# An antibody Fv against a bacterial DUF814 domain-containing protein

The surface that the binder covered on this bacterial DUF814 domain-containing protein centred on a short turn between two strands. Around the turn lay a helix rich in charged side chains and several loops that mixed acidic with hydrophobic residues.

Target sequence: MPFKIKKFLSSTGLEILVGQDDASNDYLTFRVAHANDVWFHVNGTPGSHVILRCGDTKVQPDKESLREAGALAAWFSKMRTGGKVAVSYCFVKQVGKPRGMRPGKVTLKSAKKLLVRPELLEEIK

Starting Fv: VH: QVQLVQSGAEVKKPGSSVKVSCKASGYTLTYLVIHWVRQAPGQGLEWMGIINLYTGTAYYNQRFKGRVTITADESTSTAYMELSSLRSEDTAVYYCARFDIGETYFSYWGQGTLVTVSS VL: DIVMTQTPLSLSVTPGQPASISCRSSQSLLRSDGDTQLHWYLQKPGQSPQLLIYKASNRSSGVPDRFSGSGSGTDFTLKISRVEAEDVGVYYCMQHLKVRLTFGQGTKLEIK

In silico complex, binder last:
Amino acid sequence: MPFKIKKFLSSTGLEILVGQDDASNDYLTFRVAHANDVWFHVNGTPGSHVILRCGDTKVQPDKESLREAGALAAWFSKMRTGGKVAVSYCFVKQVGKPRGMRPGKVTLKSAKKLLVRPELLEEIK
Amino acid sequence: QVQLVQSGAEVKKPGSSVKVSCKASGYTLTYLVIHWVRQAPGQGLEWMGIINLYTGTAYYNQRFKGRVTITADESTSTAYMELSSLRSEDTAVYYCARFDIGETYFSYWGQGTLVTVSS
Amino acid sequence: DIVMTQTPLSLSVTPGQPASISCRSSQSLLRSDGDTQLHWYLQKPGQSPQLLIYKASNRSSGVPDRFSGSGSGTDFTLKISRVEAEDVGVYYCMQHLKVRLTFGQGTKLEIK
Repeated sequence: MPFKIKKFLSSTGLEILVGQDDASNDYLTFRVAHANDVWFHVNGTPGSHVILRCGDTKVQPDKESLREAGALAAWFSKMRTGGKVAVSYCFVKQVGKPRGMRPGKVTLKSAKKLLVRPELLEEIK
Repeated sequence: QVQLVQSGAEVKKPGSSVKVSCKASGYTLTYLVIHWVRQAPGQGLEWMGIINLYTGTAYYNQRFKGRVTITADESTSTAYMELSSLRSEDTAVYYCARFDIGETYFSYWGQGTLVTVSS
Repeated sequence: DIVMTQTPLSLSVTPGQPASISCRSSQSLLRSDGDTQLHWYLQKPGQSPQLLIYKASNRSSGVPDRFSGSGSGTDFTLKISRVEAEDVGVYYCMQHLKVRLTFGQGTKLEIK
């Protein structure tokens, strides 16, 4: 079965990738994403893995792109209709998958949090 | 100080293609993103598409899909817009433009490139 | 697409008099974070567009204080308190609430 990943652009032109099921979330996070990309997931409830492709470690993603990637994570979660949603984010290199863990489940070394309203951006491709 | 300098005016026959360049200069340590906007004579502004020069990823206004290709050379900070199967209604001034870092509005515009399509 | 409608499409003003340009969007430009994604540009004759006002009401660097922007939701206004000869050109509003950004039709300002 092919993996299901949606692609979006942030307002400032950064790619945002969103996994559409548990297998696709793992594939996106551990095979597609680069170590210094930013990973997002809604806090404490099921949802997609979201990857903000910012690449170069010398350049931090802008505040607007961080908000938009977090808003997509909230949109592609069970909290879509619930107002402001807590979203965890960190570098992909801080995301782990211990042996035997279920598809889509991960561990985080460290994470920051955003409080955002769910928002769908225009899908590309 | 950011500048966008475009290639010169071109006259093309219907059915041919044109490739306009846009070279960005000025100090920056951030991602470089270039938009393309065109303006037919006596008409308003029309967004054509966007490219991220760092990743090479482009996204197009659907009404140009299949005829427009936006590419980049990161090493020279240059974006290119190529429009194929030219028609007379493609006569326009073509602009490149970009945001200031972290913003979502055009702070910098190229000088424009007039493309005239006539037999 | 979000439709941006400007009125008037043409404006002829005696120097020193005020001018007012309206921009209406087909849907609210207020983003969920409270930011308004409405911007104004001036295209002087023979020139590229230049930024005047960003996020509805903020003047870009170097723009004289006779220019002001106001409005919220779907209704926005650009005002020039005292028109000068250098203000001639076409004024555009633009939305960037969506990646597929769109412009108003433009308002041509001329001197009587």

Every structure and every statement about binding here came from computational prediction, not measurement. Numbering is sequential along each chain and follows no antibody scheme. Binder residues are marked VH or VL, and unmarked residues belong to the target.

In the starting model, VH V33 and VH N52 met the turn at G13, and VH T57 hydrogen-bonded to E15. VL R31 and VL R100 formed salt bridges with E64 and E122, respectively. Each trial was compared with the baseline, the best design up to that point.

## The VH rim beside V59 and D62

The first trial made the edit VH G102L, at a CDR-H3 glycine that only grazed T12, D62 and E64. If tested, this variant was expected to come out level with the baseline. The leucine rested against D62, and VH I101 gained contact with S11 and T12, while VL H96 lost S11. These changes may have offset one another, and the glycine stayed.

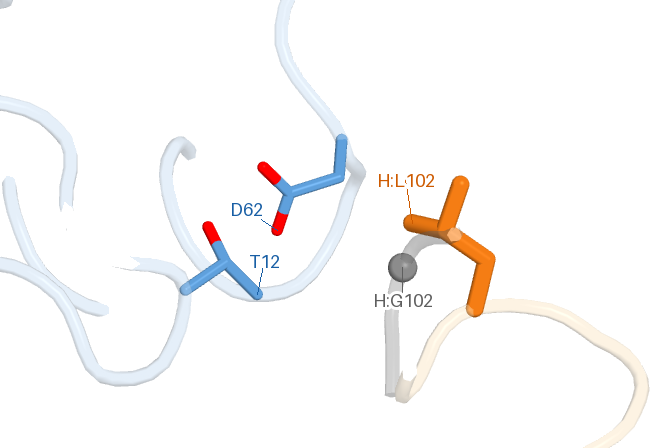
VH G102L beside target T12 and D62, with the old side chain in gray, the new one in orange and target residues in blue. Each close-up shows one of several predicted models, with close polar atoms joined by dashes; some don't hold up in repeat predictions, and the text doesn't count them.

VH L29S replaced a CDR-H1 leucine that lightly brushed V59. The target was predicted to find this variant a tighter partner. The serine made no lasting contact, but VH T57 moved its packing from E15 to L9, VL R31 settled against E64, and VL D33 lost its salt bridge with R67. The benefit was probably indirect, perhaps through the way the loop sat. This design became the baseline.

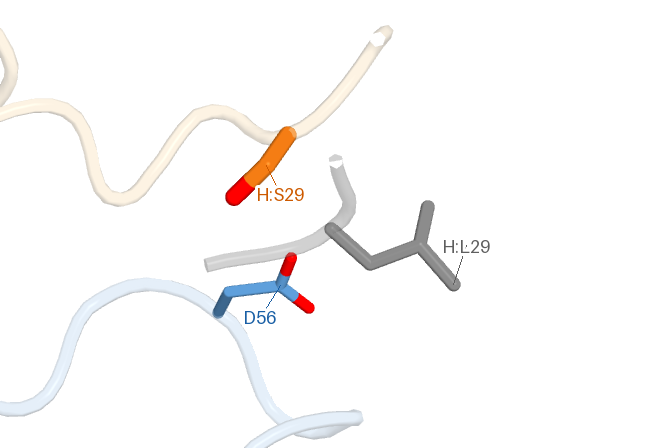
VH L29S near target D56, with the old binder laid onto the new pose.

## The VL loops and the target's glutamates

VL R100H changed the CDR-L3 arginine that paired with E122. Relative to the baseline, the edit lowered predicted affinity. Histidine scarcely reached E122, and the salt bridge disappeared, although VL V99 gained contact with L9. A shorter, mostly neutral side chain presumably could not replace the reach and charge of arginine, which was retained.

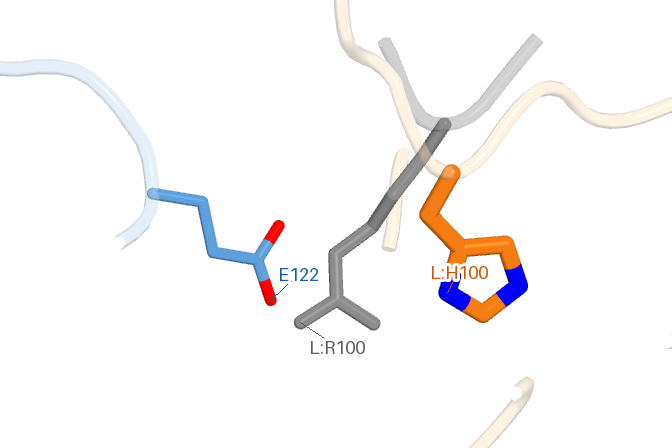
VL R100H opposite target E122.

In CDR-L1, VL R31W replaced an arginine that both lay against E64 and formed an ion pair with it. The variant's computed affinity sank below the baseline. Tryptophan only skimmed E64, R67 and E68. A new salt bridge joined VL D35 to K63, but VL K55 also came near that positive charge. The polar helix face seemed to suit a flexible cation better than a broad ring, and the arginine stayed.

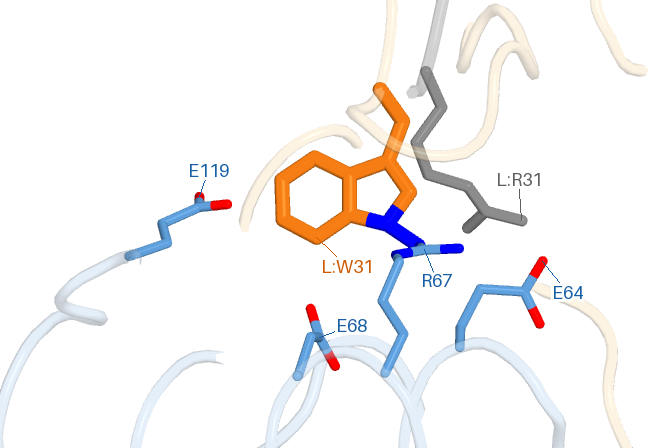
VL R31W among target E64, R67, E68 and E119.

## CDR-H1 and the turn

VH V33Y altered the valine that sat against G13. If tested, this variant was expected to finish far behind the baseline. The tyrosine lay on T12 instead, VH T57 lost L9, and VH Y59 shifted its packing from E122 to L9. Glycine lets a partner approach the backbone closely, so the space that fitted valine was probably too shallow for tyrosine. The edit was dropped.

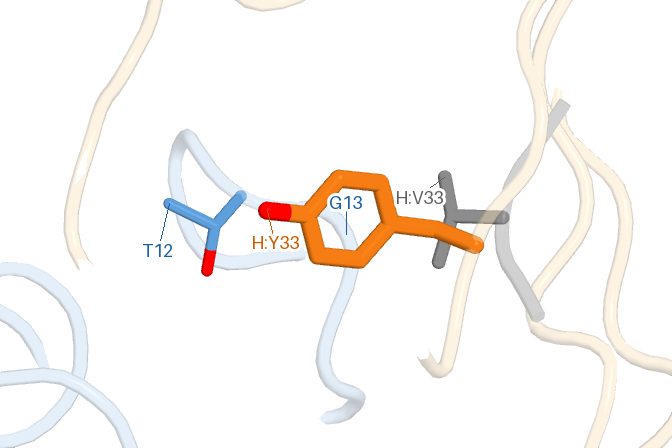
VH V33Y at target T12 and G13.

VH S29V returned to the serine, which had no stable partner on the target. The target was predicted to find the valine variant a looser partner. Valine made no steady contact either. Elsewhere, VH T57 left L9 and VL D33 regained its salt bridge with R67, reversing changes that had come with serine. Since both leucine and valine ranked below serine, a small polar residue may have suited this loop better than an aliphatic one. Serine was kept.

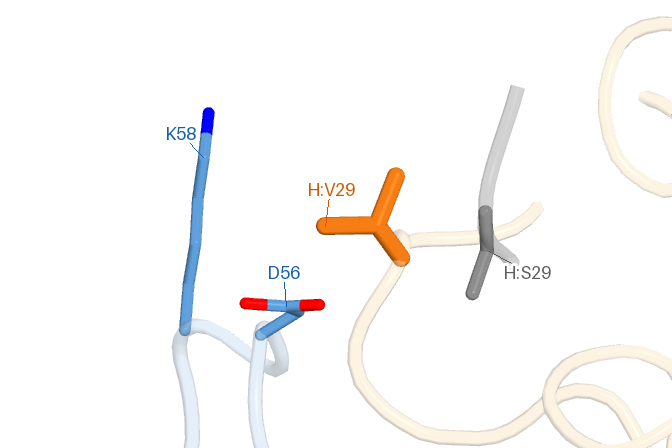
VH S29V near target D56 and K58.

## CDR-H3 opposite D62

VH G102F replaced the glycine that, in the current baseline, just brushed D62. The edit sharply lowered predicted affinity. Phenylalanine pressed against D62, the binder shifted on the target, and VH T57 lost both its contact with L9 and its hydrogen bond to E15. Leucine had been tolerated here in the starting design, so the rigid ring was a likelier cause than the mere addition of a side chain. The baseline stood.

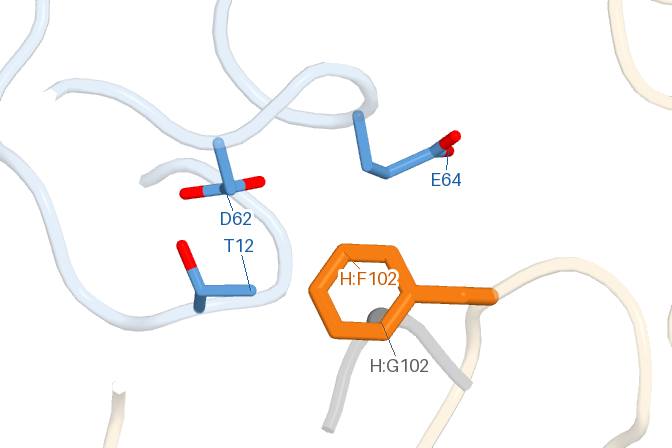
VH G102F with target T12, D62 and E64, the old binder superposed on the new pose.

VH G102H changed the same glycine beside D62. This variant's modelled affinity fell below the baseline. Histidine made only glancing contact with D62 and E64, and the pose moved again, with loss of the hydrogen bonds from VH N52 to the G13 backbone and from VH Y59 to E122. Both rings apparently disturbed distant contacts in a way that the more flexible leucine had not. Glycine remained.

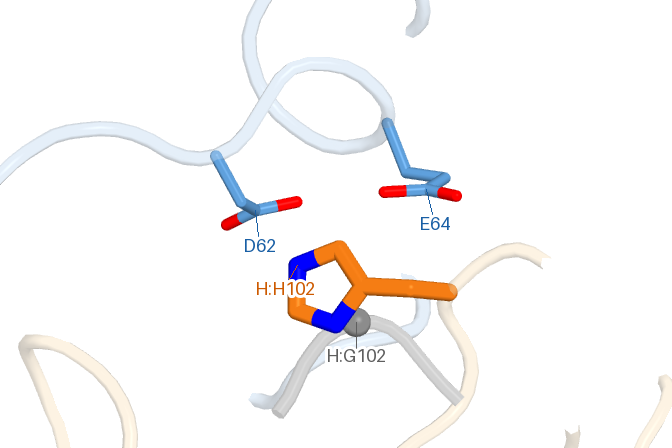
VH G102H with target D62 and E64, the old binder superposed on the new pose.

## CDR-H2 along E15 and G55

VH Y54L exchanged a tyrosine that rested on G55. In a test, the variant would be expected to run level with the baseline. Leucine covered the same glycine and nothing else changed, which suggested that the contact needed nonpolar surface but neither the ring nor its hydroxyl. The edit was not carried forward.

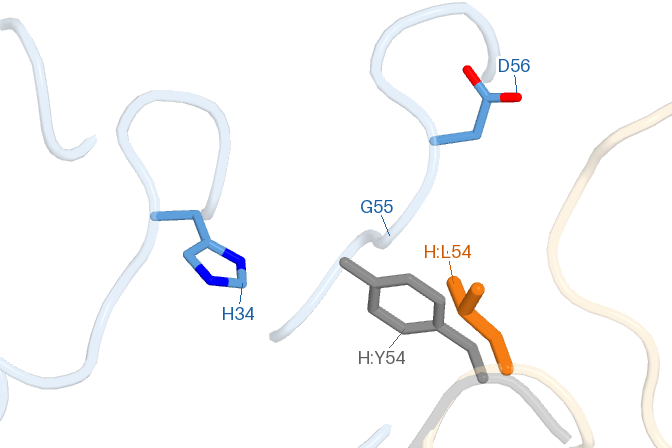
VH Y54L near target H34, G55 and D56.

Next door, VH T55Q lengthened a side chain that lay against E15. The target was predicted to find this an essentially unchanged partner. Glutamine kept that contact and added hydrogen bonds to the backbones of E15 and R53, while VL R31 gained a salt bridge with E68. The cost of ordering and desolvating a flexible polar side chain may have cancelled these gains. Threonine stayed.

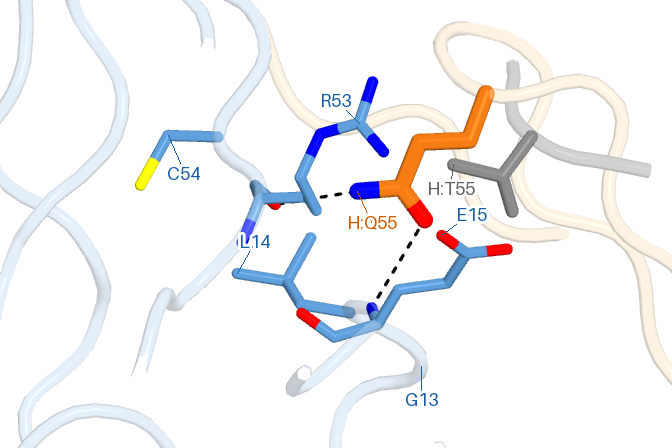
VH T55Q with target G13, L14, E15, R53 and C54.

## The base of CDR-H3

VH F99H replaced a phenylalanine in marginal contact with S11 and T12. Relative to the baseline, the edit raised predicted affinity. Histidine settled against T12, although VL H96 lost its contact with S11. A smaller, more polar ring plausibly suited the hydroxyl-bearing turn better, though no new hydrogen bond was seen. The edit joined VH L29S in the baseline.

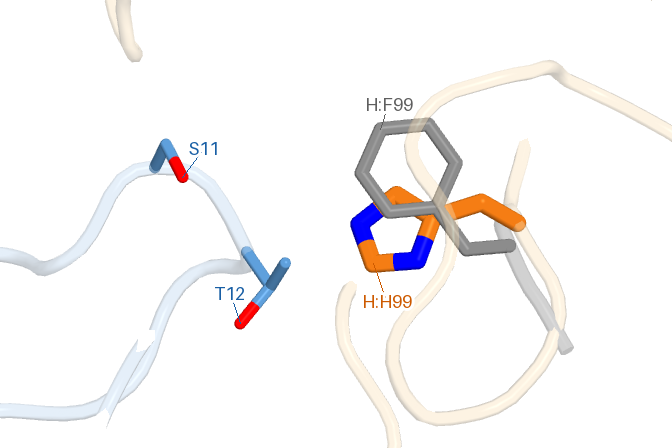
VH F99H facing target S11 and T12.

## The margins of CDR-H1, CDR-L3 and CDR-H3

VH T30D changed a threonine with no regular contact on the target. The variant's computed affinity stayed about level with the baseline. The aspartate lay near D56, a like charge, but water at this edge may have screened the repulsion. Threonine was retained.

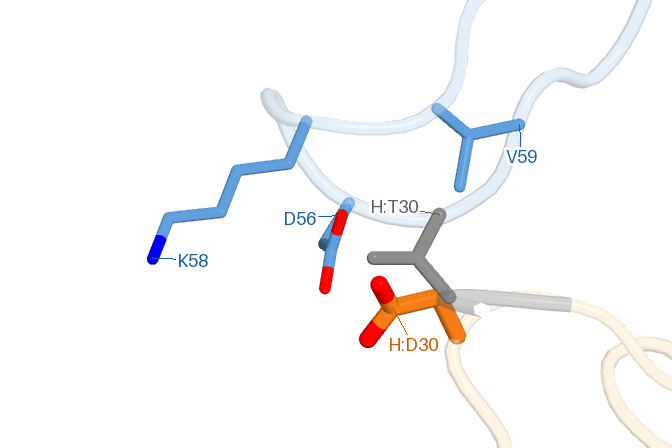
VH T30D near target D56, K58 and V59.

VL L101V shortened a CDR-L3 leucine that likewise had no steady hold on the target. If tested, this variant was expected to come out ahead of the baseline. Valine also stayed clear of the target, and the only new feature was VL K98 approaching the like charge of R67. The contacts did not explain the result, though a subtle change in loop packing was possible. The edit entered the baseline.

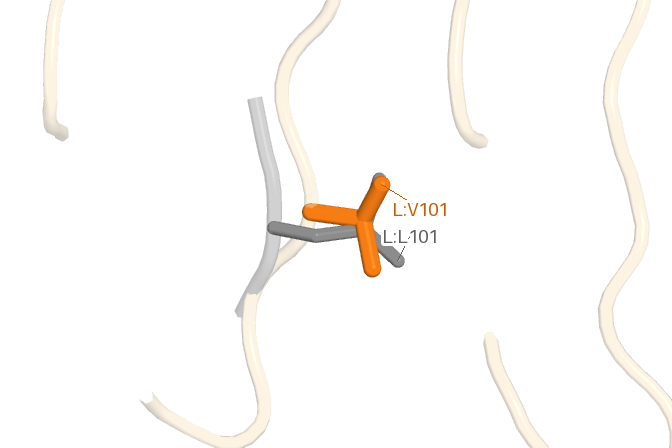
VL L101V, with no target residue close enough to be drawn.

VH Y31G removed a ring that lay across L14 and V59. The target was predicted to find this much the same partner as the baseline. Glycine kept neither contact, so that packing probably contributed little net binding energy. The tyrosine remained.

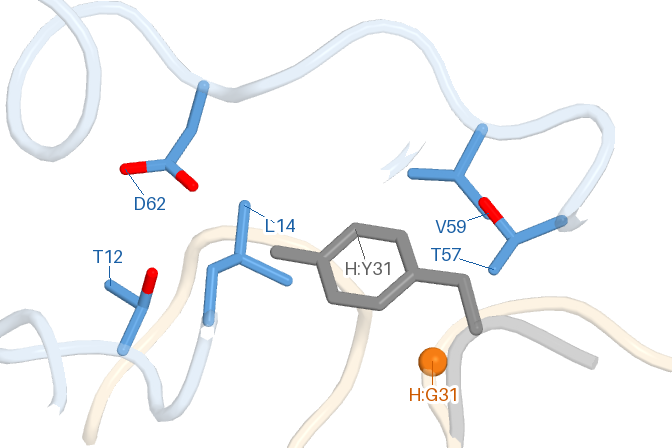
VH Y31G with target T12, L14, T57, V59 and D62.

VH I101T altered a CDR-H3 isoleucine that also leaned on V59. The edit kept predicted affinity near the baseline. Threonine only grazed V59, again suggesting that close packing on this valine mattered little. The isoleucine was left in place.

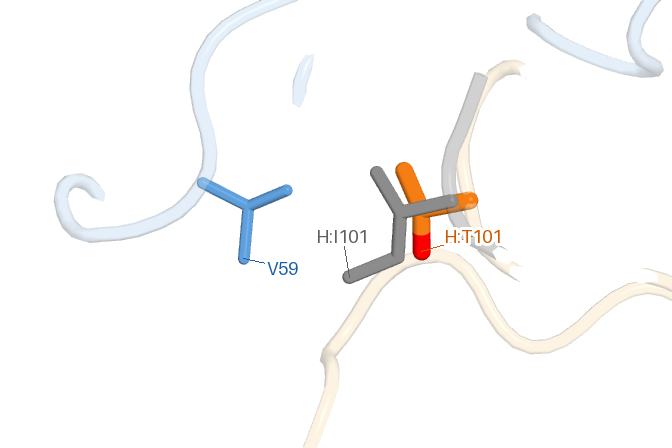
VH I101T beside target V59.

## The interface as a whole

The highest-ranked design of the series combined VH L29S, VH F99H and VL L101V. Its predicted binding was far better than that of the start, and its interface was modelled with confidence.

Final Fv: VH: QVQLVQSGAEVKKPGSSVKVSCKASGYTSTYLVIHWVRQAPGQGLEWMGIINLYTGTAYYNQRFKGRVTITADESTSTAYMELSSLRSEDTAVYYCARHDIGETYFSYWGQGTLVTVSS VL: DIVMTQTPLSLSVTPGQPASISCRSSQSLLRSDGDTQLHWYLQKPGQSPQLLIYKASNRSSGVPDRFSGSGSGTDFTLKISRVEAEDVGVYYCMQHLKVRVTFGQGTKLEIK

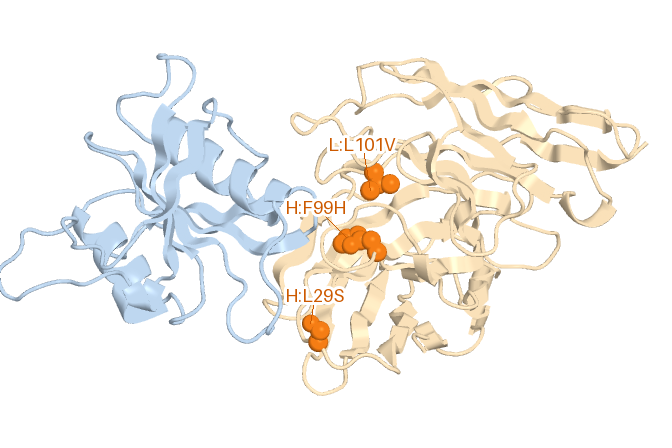
The whole final complex, with the target in pale blue, the binder in pale orange and the side chains that differ from the start as orange spheres.

The predictions favored a binder that fitted closely around the target's turn and reached its glutamates with long cationic side chains. At the turn, this meant compact VH V33 against G13, VH N52 bonded to the G13 backbone, and the polar ring of VH H99 on T12. VL R31 and VL R100 supplied the charges for E64 and E122. VH T57 and VH Y59 added hydrogen bonds to E15 and E122, though they, like VH N52, were never varied. Away from direct contact, serine was preferred at VH 29 and valine at VL 101.

The substitutions tried at VH 30, 31, 54, 55 and 101 made little predicted difference, even when they added or removed contacts. The changes to avoid, according to the models, were a bulky ring at VH 33, an aromatic side chain at VH 102, an aliphatic one at VH 29, and the exchange of either salt-bridging VL arginine for a neutral ring.